# Reshaping a minibinder for a DUF3013 protein

The target is a DUF3013 domain-containing protein from Jeotgalibaca.

Target sequence: MQKNIINKIKETLEDMNMPCEWRVEWFKQKHMIEIVVMIPVAMPLDERVSDQYGTVNSHDQFVFEETILLFDSRLAEIKNDNYLLSIPFDKEDGLYGGTIEALCKILRVSVVQAISDLNEFIHDNQTVLFEMKWHNDNYLSTIKTMKDLNRFDYVVYSYPSDITEKVVDENEVE

Starting binder: NVAERYGFEYTPDLEKNTKKFKKYLEKALEKYQKNLELGGEGAKGRIERLKEFIEIMNEVEEELERQKAAL

Predicted starting complex, target first:
């Protein structure tokens, strides 16, 4: 179908049944793509009883978010990197599907670990820090294993063009 | 009154967990502000909500101090 980076990421995340909400945002004018995962966090006070009249259940949970940034190394400048992972790519070259698949697979591992670690951080007063981690050795090993087993997807997925991609970005069905 | 709104009473565990969570929120705010500077436009609404949660935690800490002092 469409062989662009954004659609491949969305399809990969849908197919692997991510255990959290997520979104993919395309910042066309800045040549950036963000993959955002969203993990709701029970506040340490949240007991579901604070207002007996029902409306307090709409008091929002804090949502932990973390982001992987994909950026065009020629057209974007990253001065301060506070993302889980920032991946430069050449917009003209695109990305291999296997790279996208490995990225999403290890992101899922990080999400599963983060859900568990957040739960421990909230409920165990001896746990004083939380940080979502990127497992770069596992990511690189995943790519190598896919290649060694002849399962790496060498299809090149392109950066989307302005003409073809507007319809889908903002209206992700969740 | 934040204690009535969220239905809590002082315990040492709640005081400790509130400090941990506030510290975490402050670090998250710093991160989202940096992402906004780098062009992450989706962060604006989250920054505002995060600031609101930090203010809630400030109010909670003040109330916990009052409750602790009353013991």
């Amino acid at each position: 179908m469409q062989k662009n980076i954004i659609n491949k990421i969305k399809e990969t995340l849908e197919d692997m049944n991510m255990p959290c909400e997520w979104r993919v945002e395309w910042f066309k004018q800045k040549h950036m793509i963000e993959i955002v995962v969203m993990i709701p966090v029970a506040m340490p006070l949240d007991e579901r009883v604070s207002d007996q009249y029902g409306t307090v259940n709409s008091h929002d949970q804090f949502v932990f978010e973390e982001t992987i940034l994909l950026f065009d190394s020629r057209l974007a400048e990253i001065k301060n990197d506070n993302y889980l992972l920032s991946i430069p790519f050449d917009k003209e070259d695109g990305l291999y599907g296997g790279t996208i698949e490995a990225l999403c697979k290890i992101l899922r591992v990080s999400v599963v670990q983060a859900i568990s670690d957040l739960n421990e951080f909230i409920h165990d007063n001896q746990t004083v820090l939380f940080e979502m981690k990127w497992h770069n050795d596992n990511y690189l090993s995943t790519i190598k294993t896919m290649k060694d087993l002849n399962r790496f997807d060498y299809v090149v997925y392109s950066y989307p063009s302005d003409i073809t991609e507007k319809v889908v970005d903002e209206n992700e069905v969740e | 009154n934040v204690a009535e709104r969220y239905g809590f009473e002082y315990t040492p565990d709640l005081e400790k967990n509130t400090k941990k969570f506030k510290k975490y929120l402050e670090k998250a705010l710093e991160k989202y502000q940096k992402n906004l500077e780098l062009g992450g436009e989706g962060a604006k609404g989250r920054i505002e909500r995060l600031k609101e949660f930090i203010e809630i935690m400030n109010e909670v800490e003040e109330e916990l101090e009052r409750q602790k002092a009353a013991l």

All structures and changes in binding described here are computed predictions, with no measurement to confirm them.

## Around the binder's two loops

Is there any binding benefit from Leu38Asp? None: it is a predicted liability against the starting design, our first incumbent. Leu38, late in the binder's second helix, rests against target Tyr83, whereas the aspartate variant cannot be placed reliably on the target. A negative charge may be unwelcome here, but there are no new contacts to check that against.

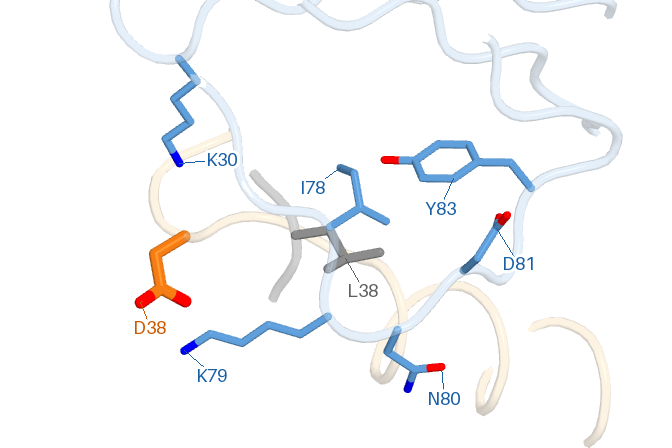
Leu38Asp overlaid on the incumbent's pose, with the old side chain gray, the new one orange and target residues, including Asp81 and Tyr83, blue. Each close-up shows one of several predicted models, with close polar atoms joined by dashes; the discussion ignores those that don't recur across predictions.

Is complex formation favoured or disfavoured by Tyr6Lys + Glu30Gln? Neither, in the prediction, so the incumbent stays. In the binder's first helix, Lys6 keeps tyrosine's contact with target Leu45 and adds a salt bridge to target Asp60. Binder position 30 has no stable partner either way. More salt bridges appear elsewhere and binder Leu38 leaves target Tyr83, with no net effect.

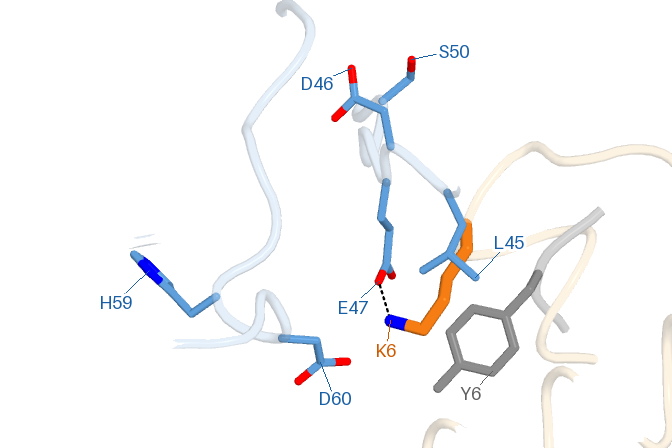
Tyr6Lys with nearby target residues, including Leu45 and Asp60.

How does Gly40Ser look for binding? Unremarkable, with predicted binding unchanged. Gly40, in the loop between the binder's second and third helices, only grazes target Phe27. Serine sits against that ring and hydrogen-bonds to target Glu25, yet the extra contacts bring no clear advantage, and the incumbent stands.

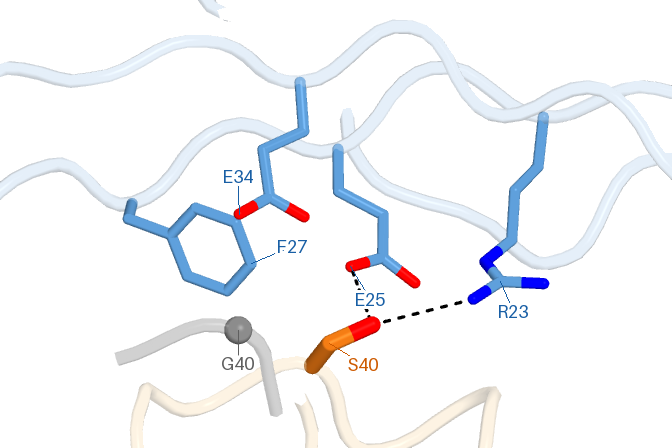
Gly40Ser beside target Arg23, Glu25, Phe27 and Glu34.

Would the Lys31Met variant be a stronger or a weaker candidate for binding? Weaker, the prediction suggests, and it is dropped. From the binder's second helix, Lys31 forms a salt bridge with target Glu66 and a hydrogen bond to the backbone of target Asn82. Methionine has similar reach but can supply neither, which may be why the variant finds no dependable binding position.

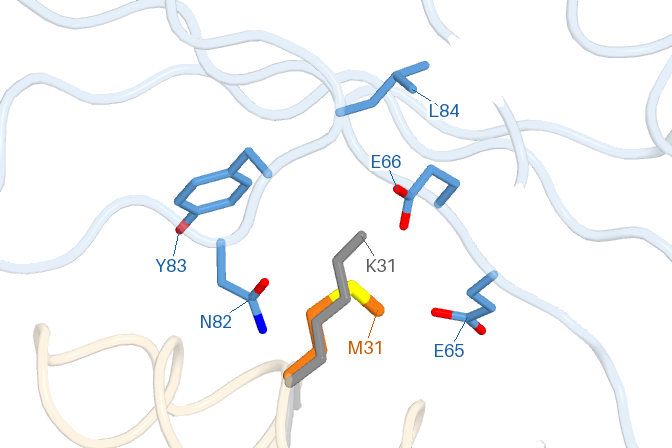
Lys31Met overlaid on the incumbent's pose, near target Glu65, Glu66 and Asn82.

## The binder's N-terminal region, near target Leu45 and Asn125

With Glu4Asn, is binding tightened or loosened? Seemingly neither, as modelled. Position 4 in the binder's first helix makes no lasting contact as either residue, so its charge probably matters little to the target. The incumbent keeps glutamate.

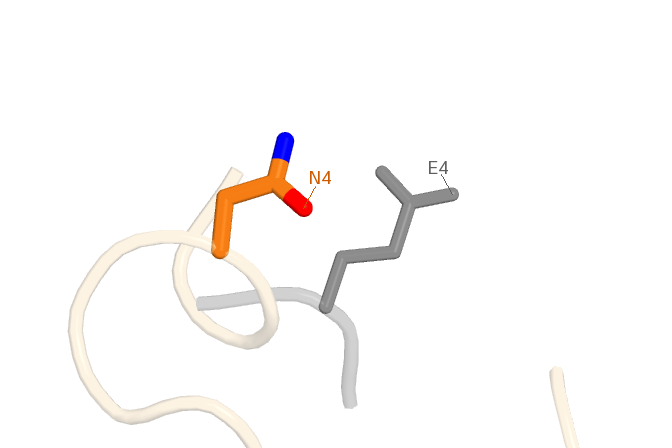
Glu4Asn, with no target residue near enough to be drawn.

What is the verdict on Asp13Glu? Neutral for predicted binding, and it is not adopted. Asp13, early in the binder's second helix, hydrogen-bonds to target Asn125. The longer glutamate still touches that residue but loses the bond, which suggests the bond is worth little.

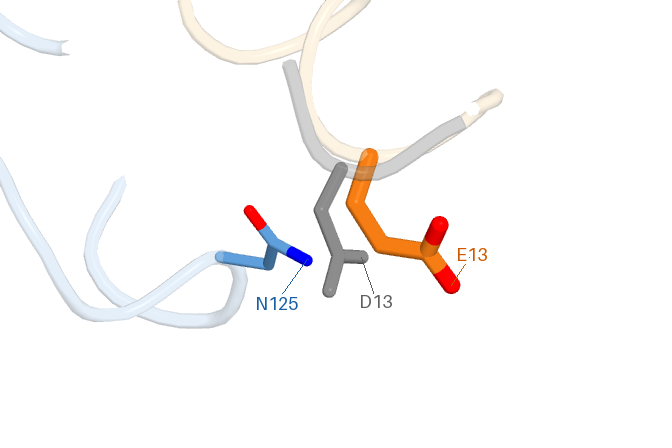
Asp13Glu next to target Asn125.

Does Asn17Ile bring any binding benefit? No benefit and no harm are predicted. Asn17 in the binder's second helix leans on target Asn125, while isoleucine turns to target Pro44, a natural partner for a nonpolar side chain. Binder Arg5 and Tyr6 also pick up contacts, but the exchange comes out even and Asn17 stays.

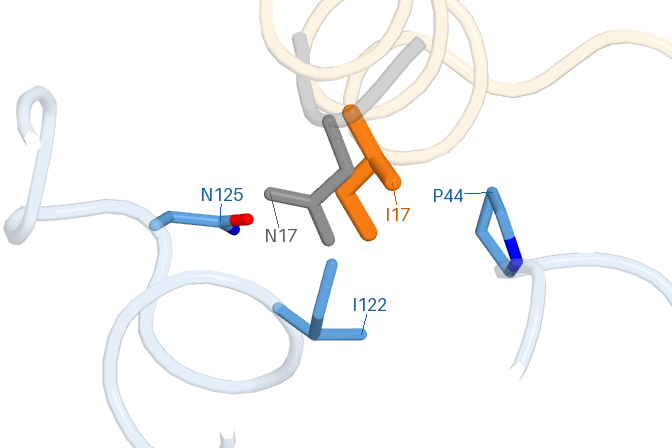
Asn17Ile among target Pro44, Ile122 and Asn125.

Does Asp13Lys + Leu14Ser favour or disfavour the complex? It disfavours it, by the computation, so neither substitution is kept. Binder Asp13 and Leu14 meet target Asn125 and Leu45 respectively, and the variant has no trustworthy placement. Losing the hydrophobic pairing of two leucines is a plausible cause, but this step cannot separate it from the charge reversal.

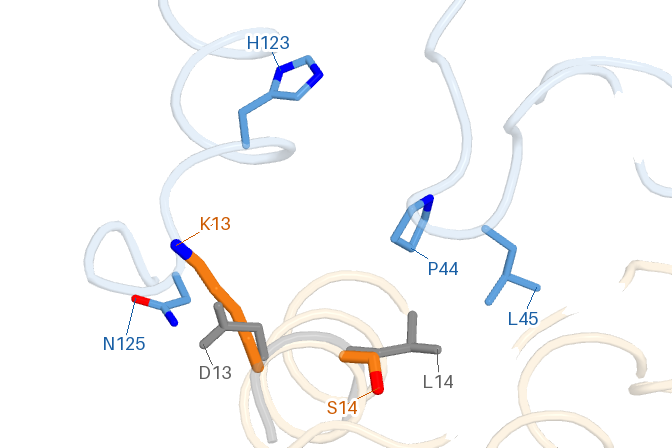
Asp13Lys + Leu14Ser overlaid on the incumbent's pose, with target Pro44, Leu45, His123 and Asn125.

How does binding look with Phe8Asn? Much the same in the model, so the incumbent holds. Phe8, in the binder's first loop, lies against target Leu45. Asparagine preserves that contact and adds a hydrogen bond to the backbone of target Asp46, so an aromatic ring seems optional here.

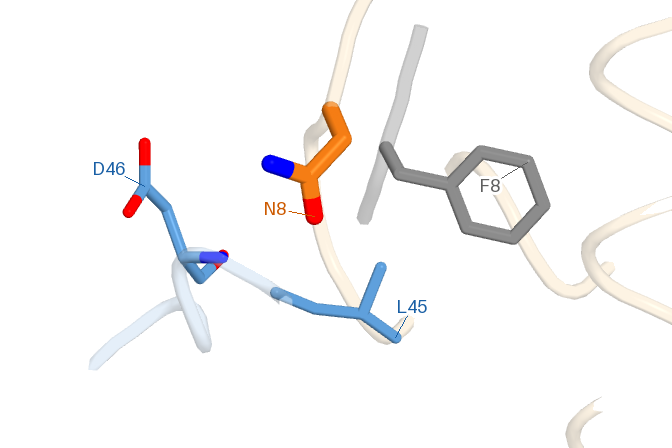
Phe8Asn beside target Leu45 and Asp46.

## The second helix and the target's aromatic residues

Would Asn35Gln make a stronger or a weaker candidate? Far stronger, according to the prediction, and it becomes the incumbent. Asn35, in the binder's second helix, only just reaches target Asn82 and Tyr83. Glutamine settles against both and hydrogen-bonds to the backbone of Asn82. Its extra methylene probably brings the same amide chemistry within range.

Binder Arg46 and Arg49 also gain salt bridges, to target Glu34 and Glu65 respectively, although Arg49 approaches the like-charged target Arg23. Binder Leu38 again leaves target Tyr83, hinting that Leu38Asp suffers more from the aspartate than from losing that contact.

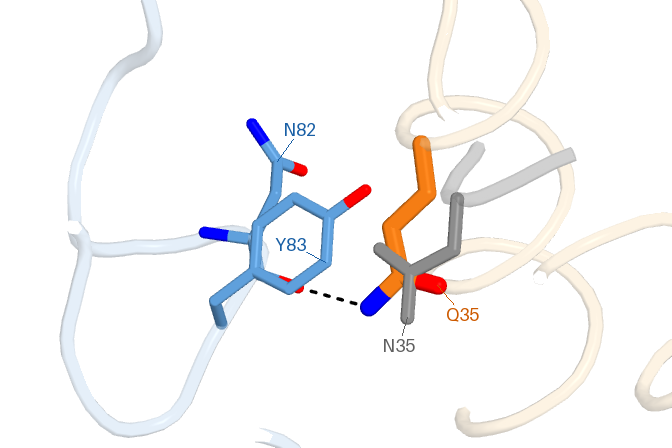
Asn35Gln with target Asn82 and Tyr83.

Does Tyr24Phe + Gly40Ser tighten or loosen binding? It tightens it, by the look of the model, and both substitutions enter the incumbent. Binder Tyr24 sits among target Phe62, Phe64, Phe121 and Phe130. Phenylalanine keeps those partners and adds target Leu118, and shedding the hydroxyl plausibly suits so oily a pocket. In the binder's loop, Ser40 meets target Phe27 and hydrogen-bonds to target Glu34 and Tyr83, where glycine merely brushes the surface.

Gly40Ser alone is neutral in the starting design, which makes it tempting to credit Phe24. But serine has different hydrogen-bond partners now, so the gain has to be assigned to the pair.

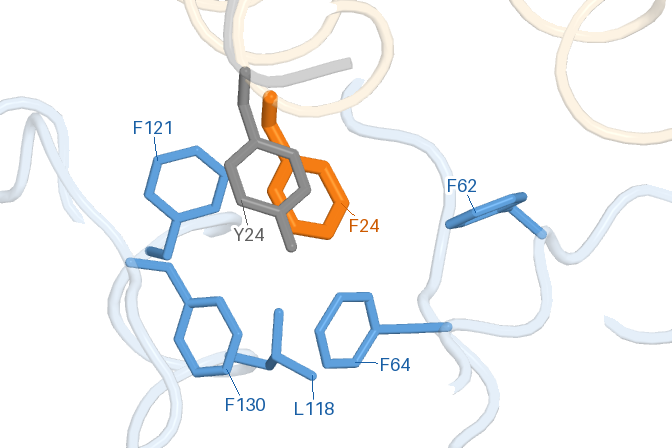
Tyr24Phe among target Phe62, Phe64, Leu118, Phe121 and Phe130.

And the verdict on Leu25Pro + Glu41Arg? Detrimental to predicted binding, so the incumbent is unchanged. Binder Pro25 touches target Phe62 as leucine does, and position 41 in the binder's third helix makes only glancing contact with target Phe27 either way. Elsewhere, hydrogen bonds to target Asn125 disappear and binder Phe21 loses target Met43. Proline cannot donate a backbone hydrogen bond and may distort the second helix, though the charge swap could also contribute.

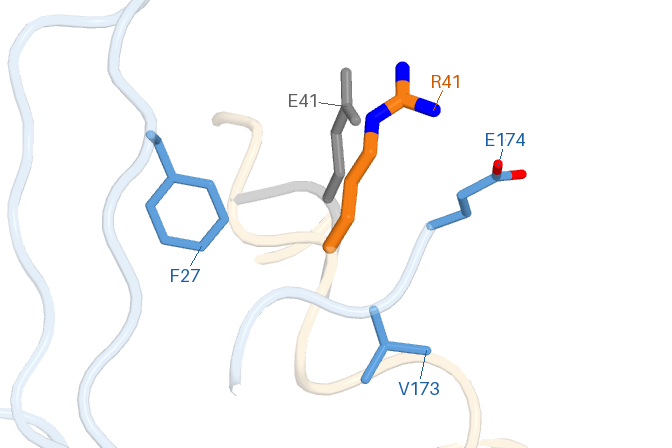
Glu41Arg near target Phe27, Val173 and Glu174.

## Target Phe62 and the loops around the site

Any binding benefit from Leu50Ala? Yes, a predicted benefit, and the substitution is carried forward. Position 50 in the binder's third helix touches target Phe62 as either residue. With alanine, binder Arg49 also lies against target Phe62 and Val63, and binder Asn17 reaches target Pro44. The smaller side chain may let its neighbours settle closer while still supporting the helix.

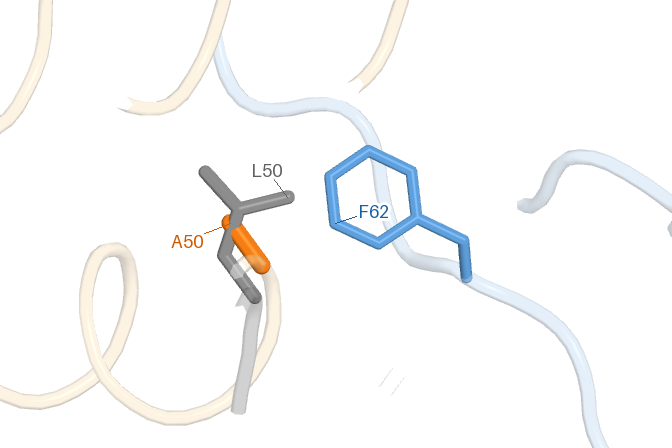
Leu50Ala beside target Phe62.

Is complex formation favoured or disfavoured by Gly7Ile? Neither; it is computed to be about the same, and glycine stays. Gly7 in the binder's first loop scarcely reaches target Val49. Isoleucine rests on target Arg48 and forms a backbone-to-backbone hydrogen bond with target Asp46. Binder Asn17, Glu41 and Arg49 lose contacts, however, perhaps cancelling the gain.

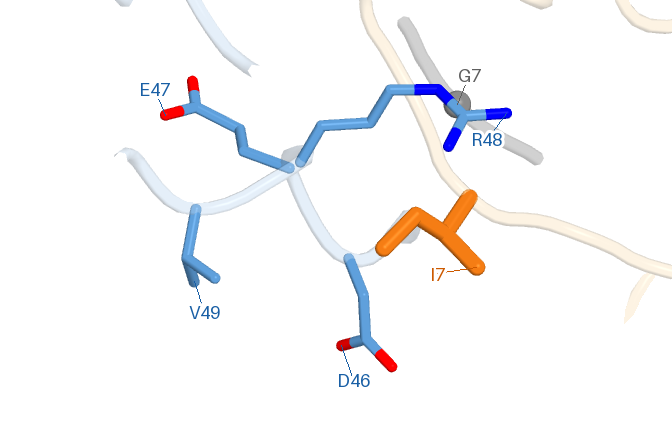
Gly7Ile alongside target Asp46, Glu47, Arg48 and Val49.

How does Asp13Pro look for binding? Unremarkable: no real change is expected, and it is not taken up. Binder Pro13 gives up aspartate's hydrogen bond and only skims target Asn125, again suggesting that the bond is dispensable. Proline is often tolerated near the start of a helix, which may distinguish this site from binder position 25.

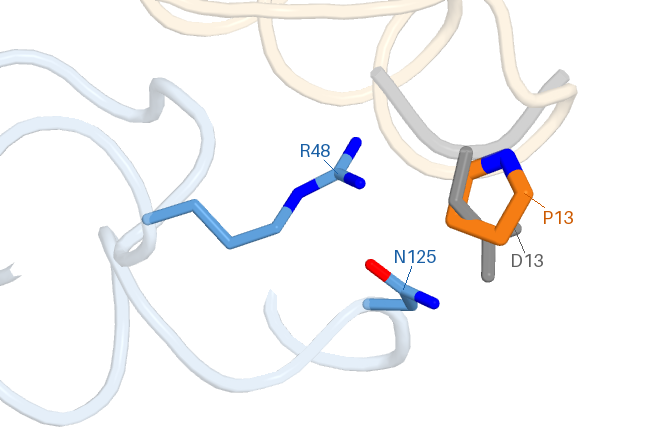
Asp13Pro with target Arg48 and Asn125.

Would Phe53Leu give a stronger or a weaker candidate? Weaker, it seems from the model, so phenylalanine is retained. From the binder's third helix, Phe53 spans target Met43, Asp60, Gln61 and Phe62. Leucine holds only Met43 and Phe62, and the binder shifts, with its Tyr32 losing a hydrogen bond to the backbone of target Glu65. The broad ring probably helps set how the binder sits.

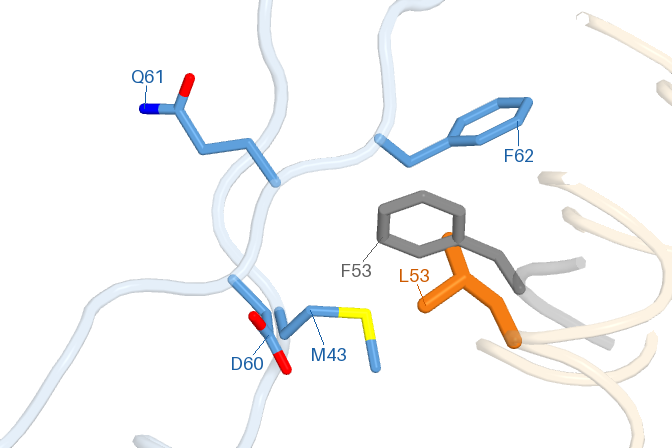
Phe53Leu against target Met43, Asp60, Gln61 and Phe62.

## What this target wants from a binder

The best design of the series carries Tyr24Phe + Asn35Gln + Gly40Ser + Leu50Ala and is predicted to bind far better than the start.

Its sequence: NVAERYGFEYTPDLEKNTKKFKKFLEKALEKYQKQLELGSEGAKGRIERAKEFIEIMNEVEEELERQKAAL

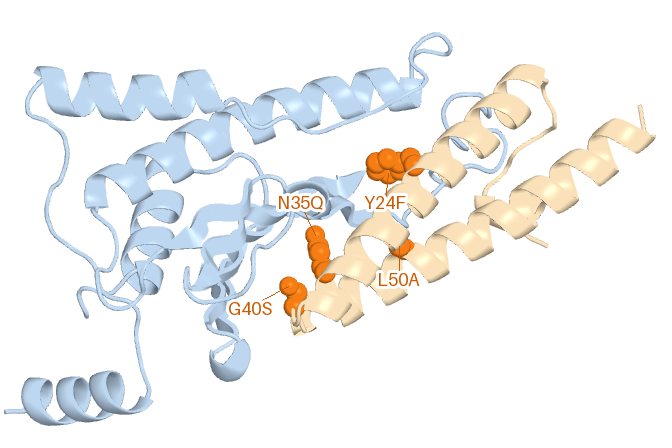
The whole final complex, with the target pale blue, the binder pale orange and the side chains that differ from the start as orange spheres.

The predictions favour an aromatic centre. Binder Phe24 occupies the target's phenylalanine-rich pocket and binder Phe53 covers target Met43 and Phe62, while a small alanine is preferred to leucine at binder position 50. Binder Phe21 adds hydrophobic contact and binder Lys20 hydrogen-bonds to the target backbone, though no step tests either.

Beside that centre, they favour polar side chains with the right reach. On the binder, that means lysine at 31 for target Glu66, glutamine at 35 for the backbone of target Asn82 and, in company with Phe24, serine at 40 for target Glu34 and Tyr83.

The predictions argue against aspartate at binder position 38, methionine at 31 and leucine at 53. Proline in the middle of the second helix and a polar replacement for binder Leu14 also look risky, although each appears only alongside another substitution. Changes at binder positions 4, 6, 7, 8, 13 and 17 bring no predicted gain, even when they add a salt bridge or hydrogen bond.